# Interface mutations in a minibinder against a DUF4332 protein

The target is a DUF4332 domain-containing protein from Armatimonadota.

Target sequence: MGTETVLLFRAIAGDCADRYASEMLLGPLGRILGSGSPNISEIRDALLDPYQCLRAFFGHYAFSRRGKDRGTLSDLAMDALEEVAGGDRIGQFLALDNGIQLWEAFEARCRENRIKSNEQQNRGVVQGTAELAQEVSQIGLRSIADWVRKGVLETDRMEPQFLRIVDIRGVGPKITSQFLRDLTYLFGLEERIERAERIYIQPIDKWIRALAPYVVPEPNAEGMADWVLAGKLNKYSRWAGVSPVRFNMGATYFGIRHVHSVENIEAAVAELIAGASLAP

Starting binder: MTLEEFMKLLGLEDKEEAEKELERFERFVKFQIKQYLKGGNGKEDKEEIIKIYNQVLELFVEIYLD

In silico complex, binder last:
């Protein structure tokens, strides 16, 4: 592996990953969960709570691929959740299989705000996520995040959780991998997960795909299927001596904050290498 | 693919472990084919399905022989 490639992996999995964790994970989750200065322990504890986990999922993940409407849809879903499950109502909500009630509350709030609920795409997200939380509660676990965490700690497996979440209509593999990657980071699960299943925690966004030719030696890295590229990035991150999860987080941060548009990737990479080469 | 062929390709010697890994391999293949069919409006292309199968196999070989 070339010296510049190792420098890229280390820079991205280093400071860029730290910045992702603070600015794009803990900060946004803290705001959603009502913490002004969140630390990782506070966010972990909140995610083990069934209401707070649902709020985090709807607020940060569920609608992240809905373009211009994503912020509004997230807010309306969180408001609907508060209406049907807020306060001390979460236990009754989970016990009574009220996923349909949550959808109806969300749809009504969309109507009140003159926004299309997009039932074909969003009913599965709203109702199906609630149904999963109910299933988790029925087997004696607290939250979806608790179920993911305990699944990994007890079995070294991530696949059962991935396959269940990805089948929620309207969620899909990218949102599922993003959620599971972040839980893996927050709960320190990466080294517990079987190697063959670490592809499930490696979402591939446009920034990671644009960066791939600079860190993956195979030809046509940018054109690889997401899961092929995830496997290659897992391998080459390990060869560079860095966490693949941290590389994934840092690559997204680098793209958003330093590249800004994918056509600038070459210049941004050159600047990052130049900066890393001058560091003592 | 037979269990024996799978074990030989991945260098697995424990039959019980190999059976579990072959099941995981098959589930992953099925998942990737499902995603392909969703993206392609459900139309099957046998050459593309075979390509997906071989890419998953290559991924598993790399994981176990790395």
């Amino acid at each position: 592996m070339g010296t510049e490639t190792v420098l890229l992996f280390r820079a991205i999995a280093g400071d860029c990953a730290d910045r992702y964790a603070s600015e794009m994970l803990l900060g946004p989750l803290g705001r959603i969960l009502g913490s002004g200065s969140p630390n990782i322990s506070e966010i972990r504890d909140a995610l083990l709570d069934p209401y707070q986990c649902l709020r985090a999922f709807f607020g940060h993940y569920a609608f992240s691929r809905r373009g211009k409407d994503r912020g509004t849809l997230s807010d309306l879903a969180m408001d609907a959740l508060e209406e049907v499950a807020g306060g001390d109502r979460i236990g009754q909500f989970l016990a009574l299989d009220n996923g349909i009630q949550l959808w109806e509350a969300f749809e009504a709030r969309c109507r009140e705000n003159r926004i299309k609920s997009n039932e074909q795409q969003n009913r599965g997200v709203v109702q199906g996520t609630a149904e999963l939380a109910q299933e988790v509660s029925q087997i004696g676990l607290r939250s979806i995040a608790d179920w993911v965490r305990k699944g990994v700690l007890e079995t070294d497996r991530m696949e059962p959780q991935f396959l269940r979440i990805v089948d929620i209509r309207g969620v899909g593999p990218k949102i599922t991998s993003q959620f599971l990657r972040d839980l893996t980071y927050l709960f320190g699960l990466e080294e517990r997960i079987e190697r063959a299943e670490r592809i499930y925690i490696q979402p591939i966004d446009k920034w990671i795909r644009a960066l791939a030719p600079y860190v993956v030696p195979e030809p046509n890295a940018e054109g690889m299927a997401d899961w092929v590229l995830a496997g290659k990035l897992n391998k080459y991150s390990r060869w560079a001596g860095v966490s693949p999860v941290r590389f994934n987080m840092g690559a997204t941060y680098f793209g958003i904050r330093h590249v800004h548009s994918v056509e600038n990737i070459e210049a941004a990479v050159a600047e990052l290498i130049a900066g890393a080469s001058l560091a003592p | 693919m037979t269990l024996e062929e799978f074990m030989k390709l991945l260098g697995l010697e424990d039959k019980e472990e190999a059976e579990k890994e072959l099941e995981r391999f098959e589930r992953f293949v099925k998942f990737q084919i499902k995603q392909y069919l969703k993206g392609g409006n459900g139309k099957e292309d046998k050459e593309e399905i075979i390509k997906i199968y071989n890419q998953v196999l290559e991924l598993f070989v790399e994981i176990y022989l790395d």

All structures here are predictions, and every binding outcome is computed from them rather than measured.

## Charged and nonpolar contacts of helices 2 and 3

Step 1 tests R24N+K34R+V56M in the binder, and computed binding goes down. In the starting design, which is the first baseline, R24 and K34 on helix 2 form salt bridges with target E197 and D167, while V56 on helix 3 rests against target W227. Asparagine cannot keep the E197 bridge, but the variant has no reliable pose, and the three effects cannot be separated.

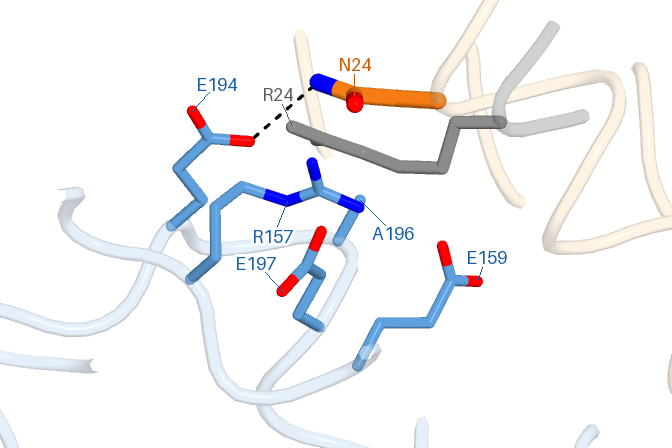
R24N near target R157, E194, A196 and E197, with the old side chain in gray, the new one in orange and target residues in blue. Here and below, any dashes link polar atoms that lie close in one sampled model; the discussion ignores those that don't recur across predictions.

Step 2, R24Y+V56W+L59S, underperforms by a wide margin in silico. It removes the charge facing target E197 and changes two binder residues that touch target W227, enlarging one and making the other small and polar. Any of these could disrupt the fit, and the model cannot place the binder with confidence.

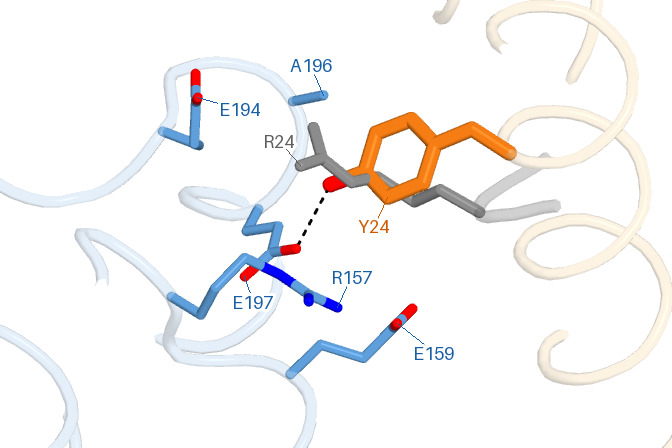
R24Y near target R157, E194, A196 and E197.

With R27Q in step 3, computed binding falls. Binder R27 lies against target E159 and forms a salt bridge with it, despite the like charge of target R157 nearby. No dependable pose emerges for neutral glutamine, suggesting that the attraction is worth more than the repulsion costs.

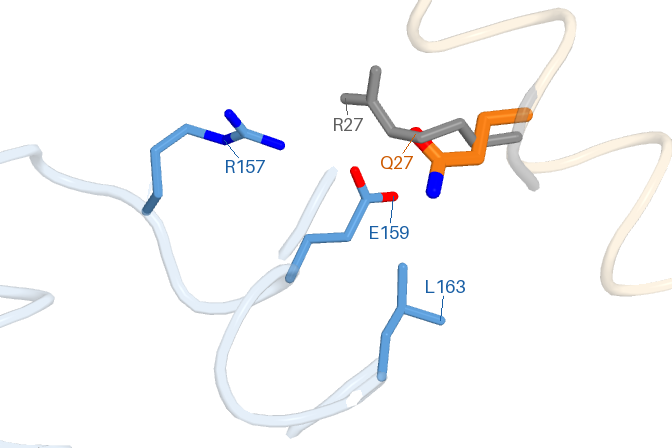
R27Q with target R157, E159 and L163.

Step 4 makes E62A, which underperforms the baseline in silico. Binder E62, on helix 3, pairs with target K232 while sitting near the acidic target E218. Alanine offers that lysine no partner, which may matter in this background, although the pose is too uncertain to tell.

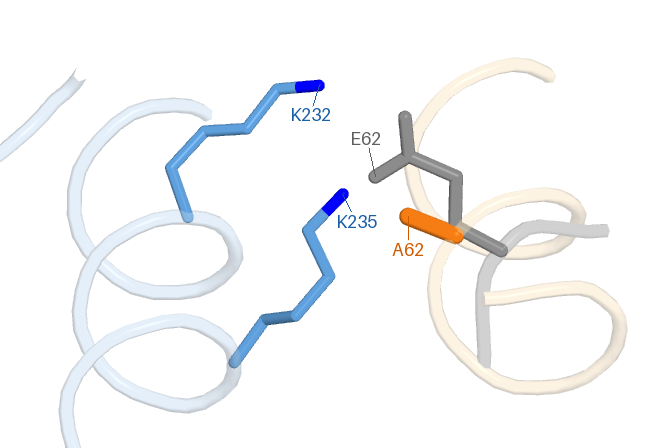
E62A with target K232 and K235.

In step 5, F60Y raises computed binding. Binder F60 has no consistent contact with the target, whereas tyrosine packs against target A196. The added hydroxyl plausibly extends the ring just enough to reach that small side chain. F60Y joins the baseline.

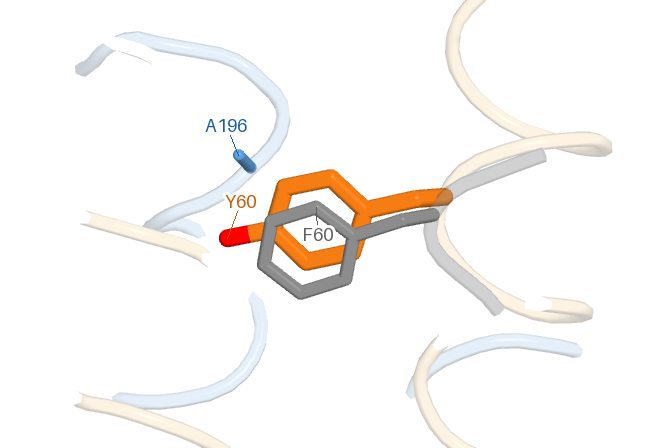
F60Y beside target A196.

## The helix 2 face and its neighbors

Step 6 introduces F31Y, and computed binding drops sharply. Binder F31 sits on a hydrophobic patch formed by target F162, L163 and V166. Tyrosine keeps F162 and L163 but loses V166. The likely explanation is that this greasy surface accommodates a polar hydroxyl poorly, so the substitution that helps at position 60 hurts here.

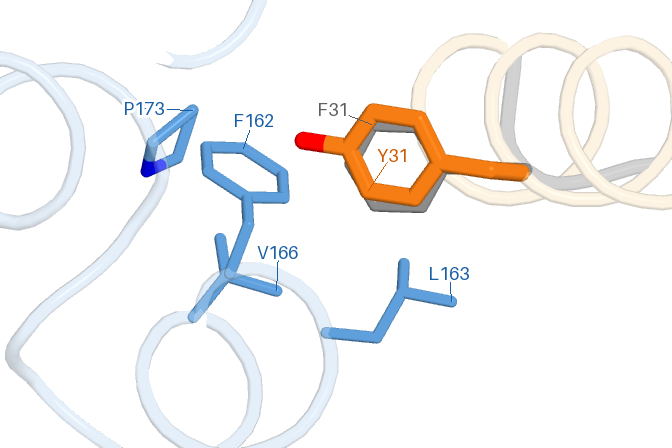
F31Y with target F162, L163, V166 and P173.

For K20R+F28L+F31Y in step 7, computed binding goes down. Binder Y31 again misses target V166. F28 reaches target I199, Y200 and W227, but the smaller leucine retains only I199, and neither residue at position 20 contacts the target steadily. Elsewhere, binder L59 leaves W227 and E62 gains contact with target K235. Given step 6, F31Y is the probable liability.

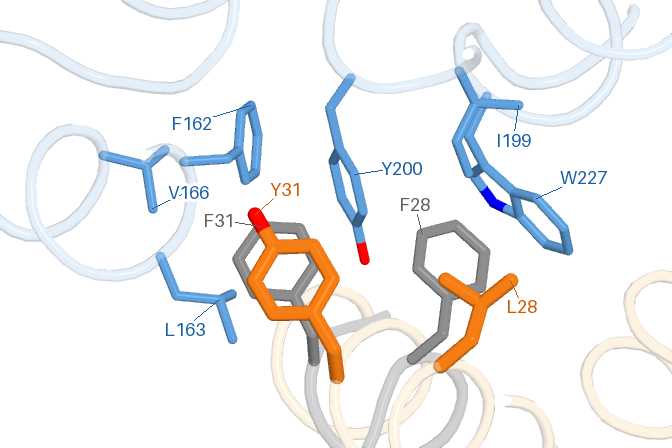
F31Y and F28L with target F162, L163, V166, I199, Y200 and W227.

Step 8 applies R27Q to the baseline that now carries Y60, and the variant strongly underperforms in silico. The arginine that bridges to target E159 is removed, and again no reliable pose results. A loss in both backgrounds supports the inference that this bridge helps hold helix 2 in place.

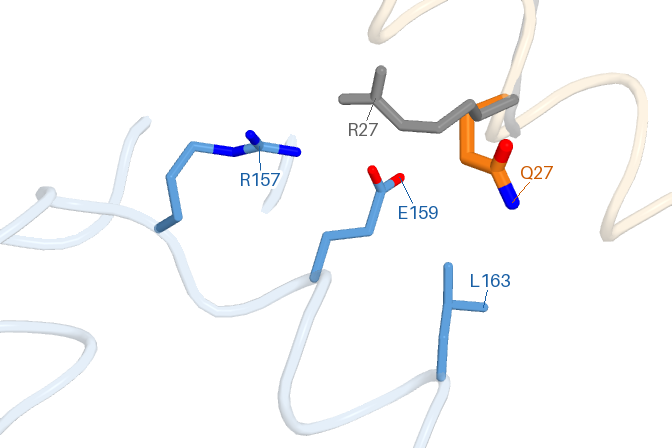
R27Q near target R157, E159 and L163.

## The surface around target W227

Step 9 combines K20R+K51E+V56A and outperforms the baseline in silico. Binder positions 20 and 51 make no lasting target contact before or after, and alanine at 56 touches target W227 just as valine does. A smaller side chain may let the tryptophan settle closer, consistent with the losses in variants containing M56 or W56. However, the contacts do not explain the gain, and no mutation is isolated. All three are carried forward.

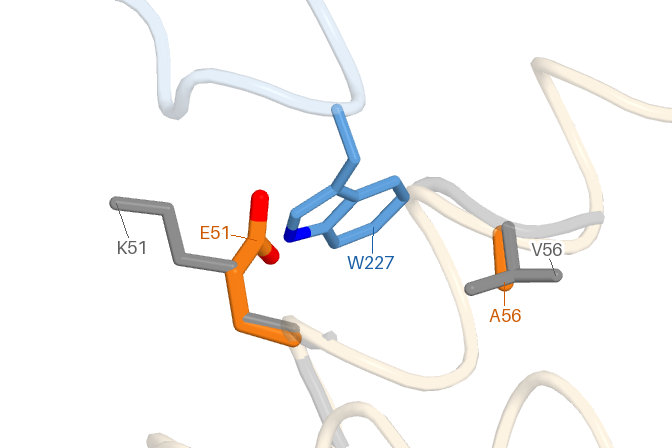
V56A and K51E, shown with target W227.

Step 10 pairs Q32M+L59Y, and computed binding falls steeply. Binder Q32 hydrogen-bonds to target W227, while methionine can only pack against it. L59 contacts target I199, W227 and G231. Tyrosine trades W227 for A196 and forms hydrogen bonds to the target backbone at R195, A196 and I199.

Binder Q55 picks up a hydrogen bond to W227, and Q35 and E58 reach target P173 and V228, but A56 loses W227 and I63 loses its packing on target R195. The new contacts apparently fail to repay the disturbance, which either mutation could cause.

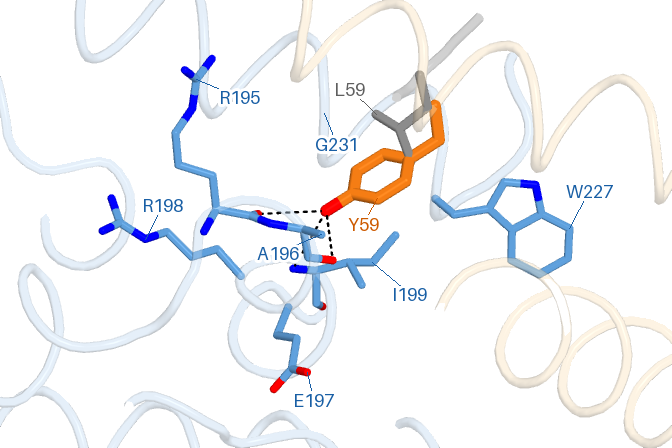
L59Y with target R195, A196, I199, W227 and G231.

L59A, in step 11, sends computed binding far down. Alanine still touches target W227 but no longer reaches I199 or G231. The surrounding contacts shift too: binder A56 leaves W227, R24 leaves target A196, and I63 loses a backbone hydrogen bond with target R195. Gains such as a bridge from binder E58 to target K232 do not compensate. Leucine seems to fill a hydrophobic space that alanine leaves partly empty.

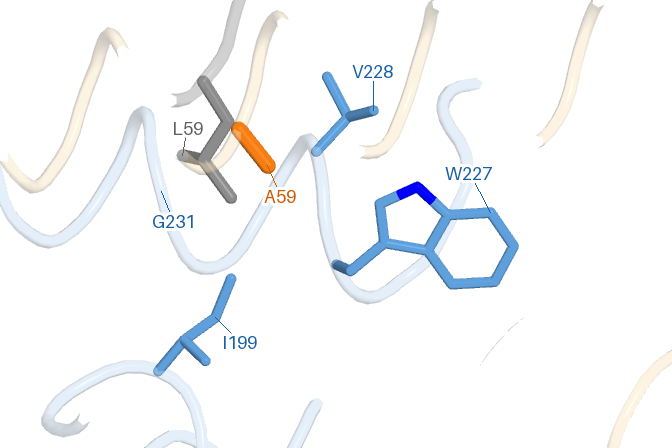
L59A with target I199, W227, V228 and G231.

With F28L+E62S in step 12, computed binding goes up. Binder position 28 gives up target I199 and keeps W227. E62 bridges to target K232 and K235 near the like-charged E218, whereas serine only grazes K235. Both lysines find other partners: binder E58 pairs with K232, now itself near E218, and D66 moves from target R238 to K235. Binder L59 loses W227 and G231 but retains I199.

This handover may explain why removing the glutamate is tolerated here, unlike in step 4, though neither mutation can be credited alone. Both enter the baseline.

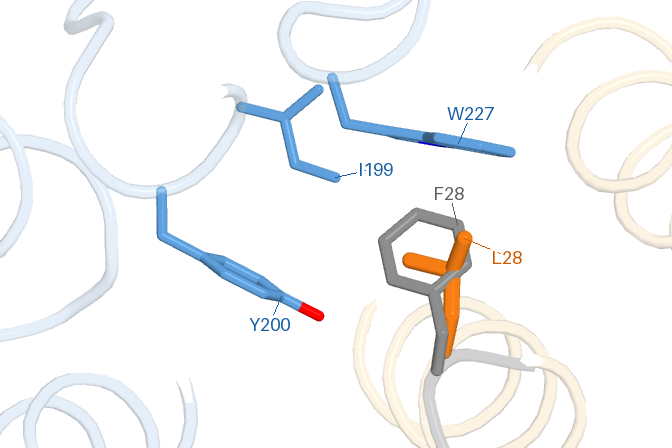
F28L with target I199, Y200 and W227.

## The binder's C-terminal end

Step 13 tests S62E+Y64A, which underperforms heavily in silico. The restored glutamate bridges to target K232 and K235 and again lies near E218. Binder D66 returns from K235 to target R238, and L59 exchanges target I199 for W227 and G231. Y64 has no steady target contact, and alanine only brushes target R195 and A196. The rearrangement may be unfavorable, or Y64 may support the binder's own fold. Either way, restored salt bridges do not ensure better predicted binding.

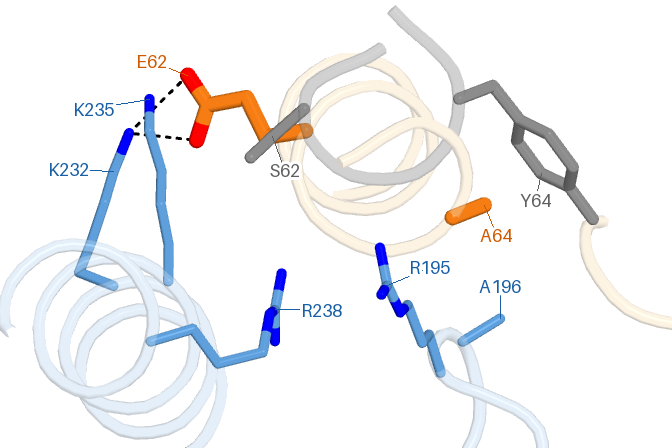
S62E and Y64A with target R195, A196, K232, K235 and R238.

In step 14, I63M lowers computed binding. Both side chains at this helix 3 position pack against target R195 and A196, so the contacts do not account for the difference. Branched isoleucine may simply fit more snugly than the longer, more flexible methionine.

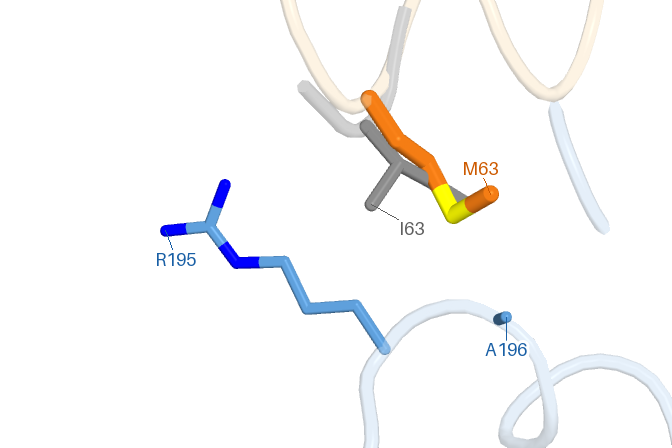
I63M against target R195 and A196.

Step 15, I63V+D66H, underperforms in silico. Valine preserves the contacts with target R195 and A196 with less nonpolar surface. At the binder's terminal residue, histidine gives up the salt bridge from D66 to target K235 and finds no stable replacement. That lost pairing is a plausible cause, but the smaller valine may contribute.

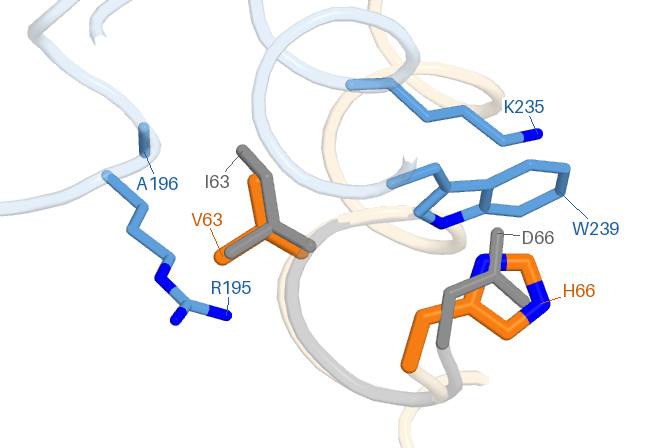
I63V and D66H with target R195, A196, K235 and W239.

Step 16 makes R27K+I63V+D66H, and computed binding declines. Positions 63 and 66 behave as in step 15. Lysine keeps the positive charge of binder R27 but only skims target E159 and L163, without forming the salt bridge. Binder R24 also loses its bridge to target E197 and moves against R157, while I52 gains contact with target W227. Charge alone appears insufficient to reproduce the arginine's contacts, although the other two mutations already cause a decline without R27K.

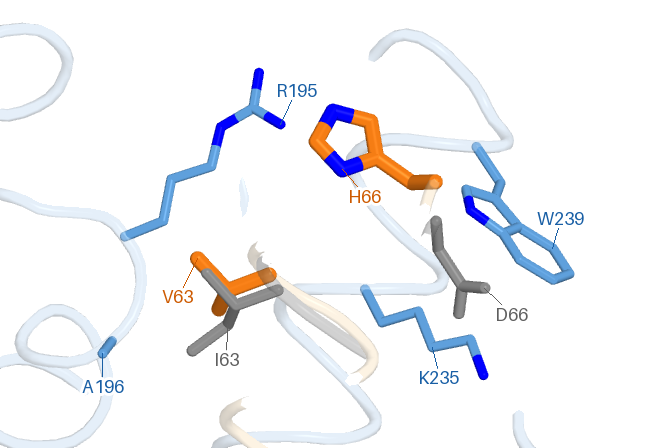
I63V and D66H near target R195, A196, K235 and W239.

## What the predictions favor

The best design overall is the baseline from step 12, carrying K20R+F28L+K51E+V56A+F60Y+E62S. It far outperforms the starting binder in silico, and its interface is predicted with confidence.

Final binder: MTLEEFMKLLGLEDKEEAERELERFERLVKFQIKQYLKGGNGKEDKEEIIEIYNQALELYVSIYLD

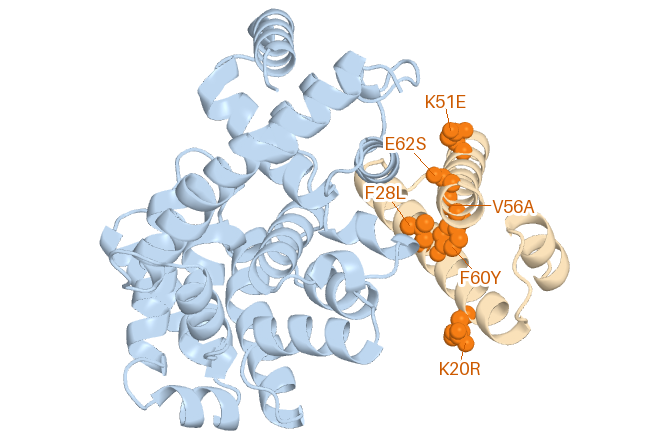
The whole final complex, with the target in pale blue, the binder in pale orange and side chains that differ from the start as orange spheres.

The predictions favor a nonpolar center contributed by binder helices 2 and 3. The clearest preferences are phenylalanine at 31 for target F162, L163 and V166, leucine at 59 for target I199, and tyrosine at 60 and isoleucine at 63 beside target A196. Target W227 is surrounded by binder L28, Q55, A56 and the hydrogen-bonding Q32. The evidence for leucine at 28, a small residue at 56 and glutamine at 32 comes only from combined mutations.

Around this center, the models favor complementary charges. On helix 2, R27 pairs with target E159, R24 with E194 and E197, and K34 with D167, with R27 the best supported. Toward the C-terminus, binder E58 and D66 meet target K232 and K235, with serine at 62 between them.

The changes to avoid, according to the predictions, are a hydroxyl on the ring at 31, loss of the arginine at 27, alanine at 59 and methionine at 63. Bulky residues at 56 or 59, and removal of Y64 or D66, are also suspect, though none is tested alone.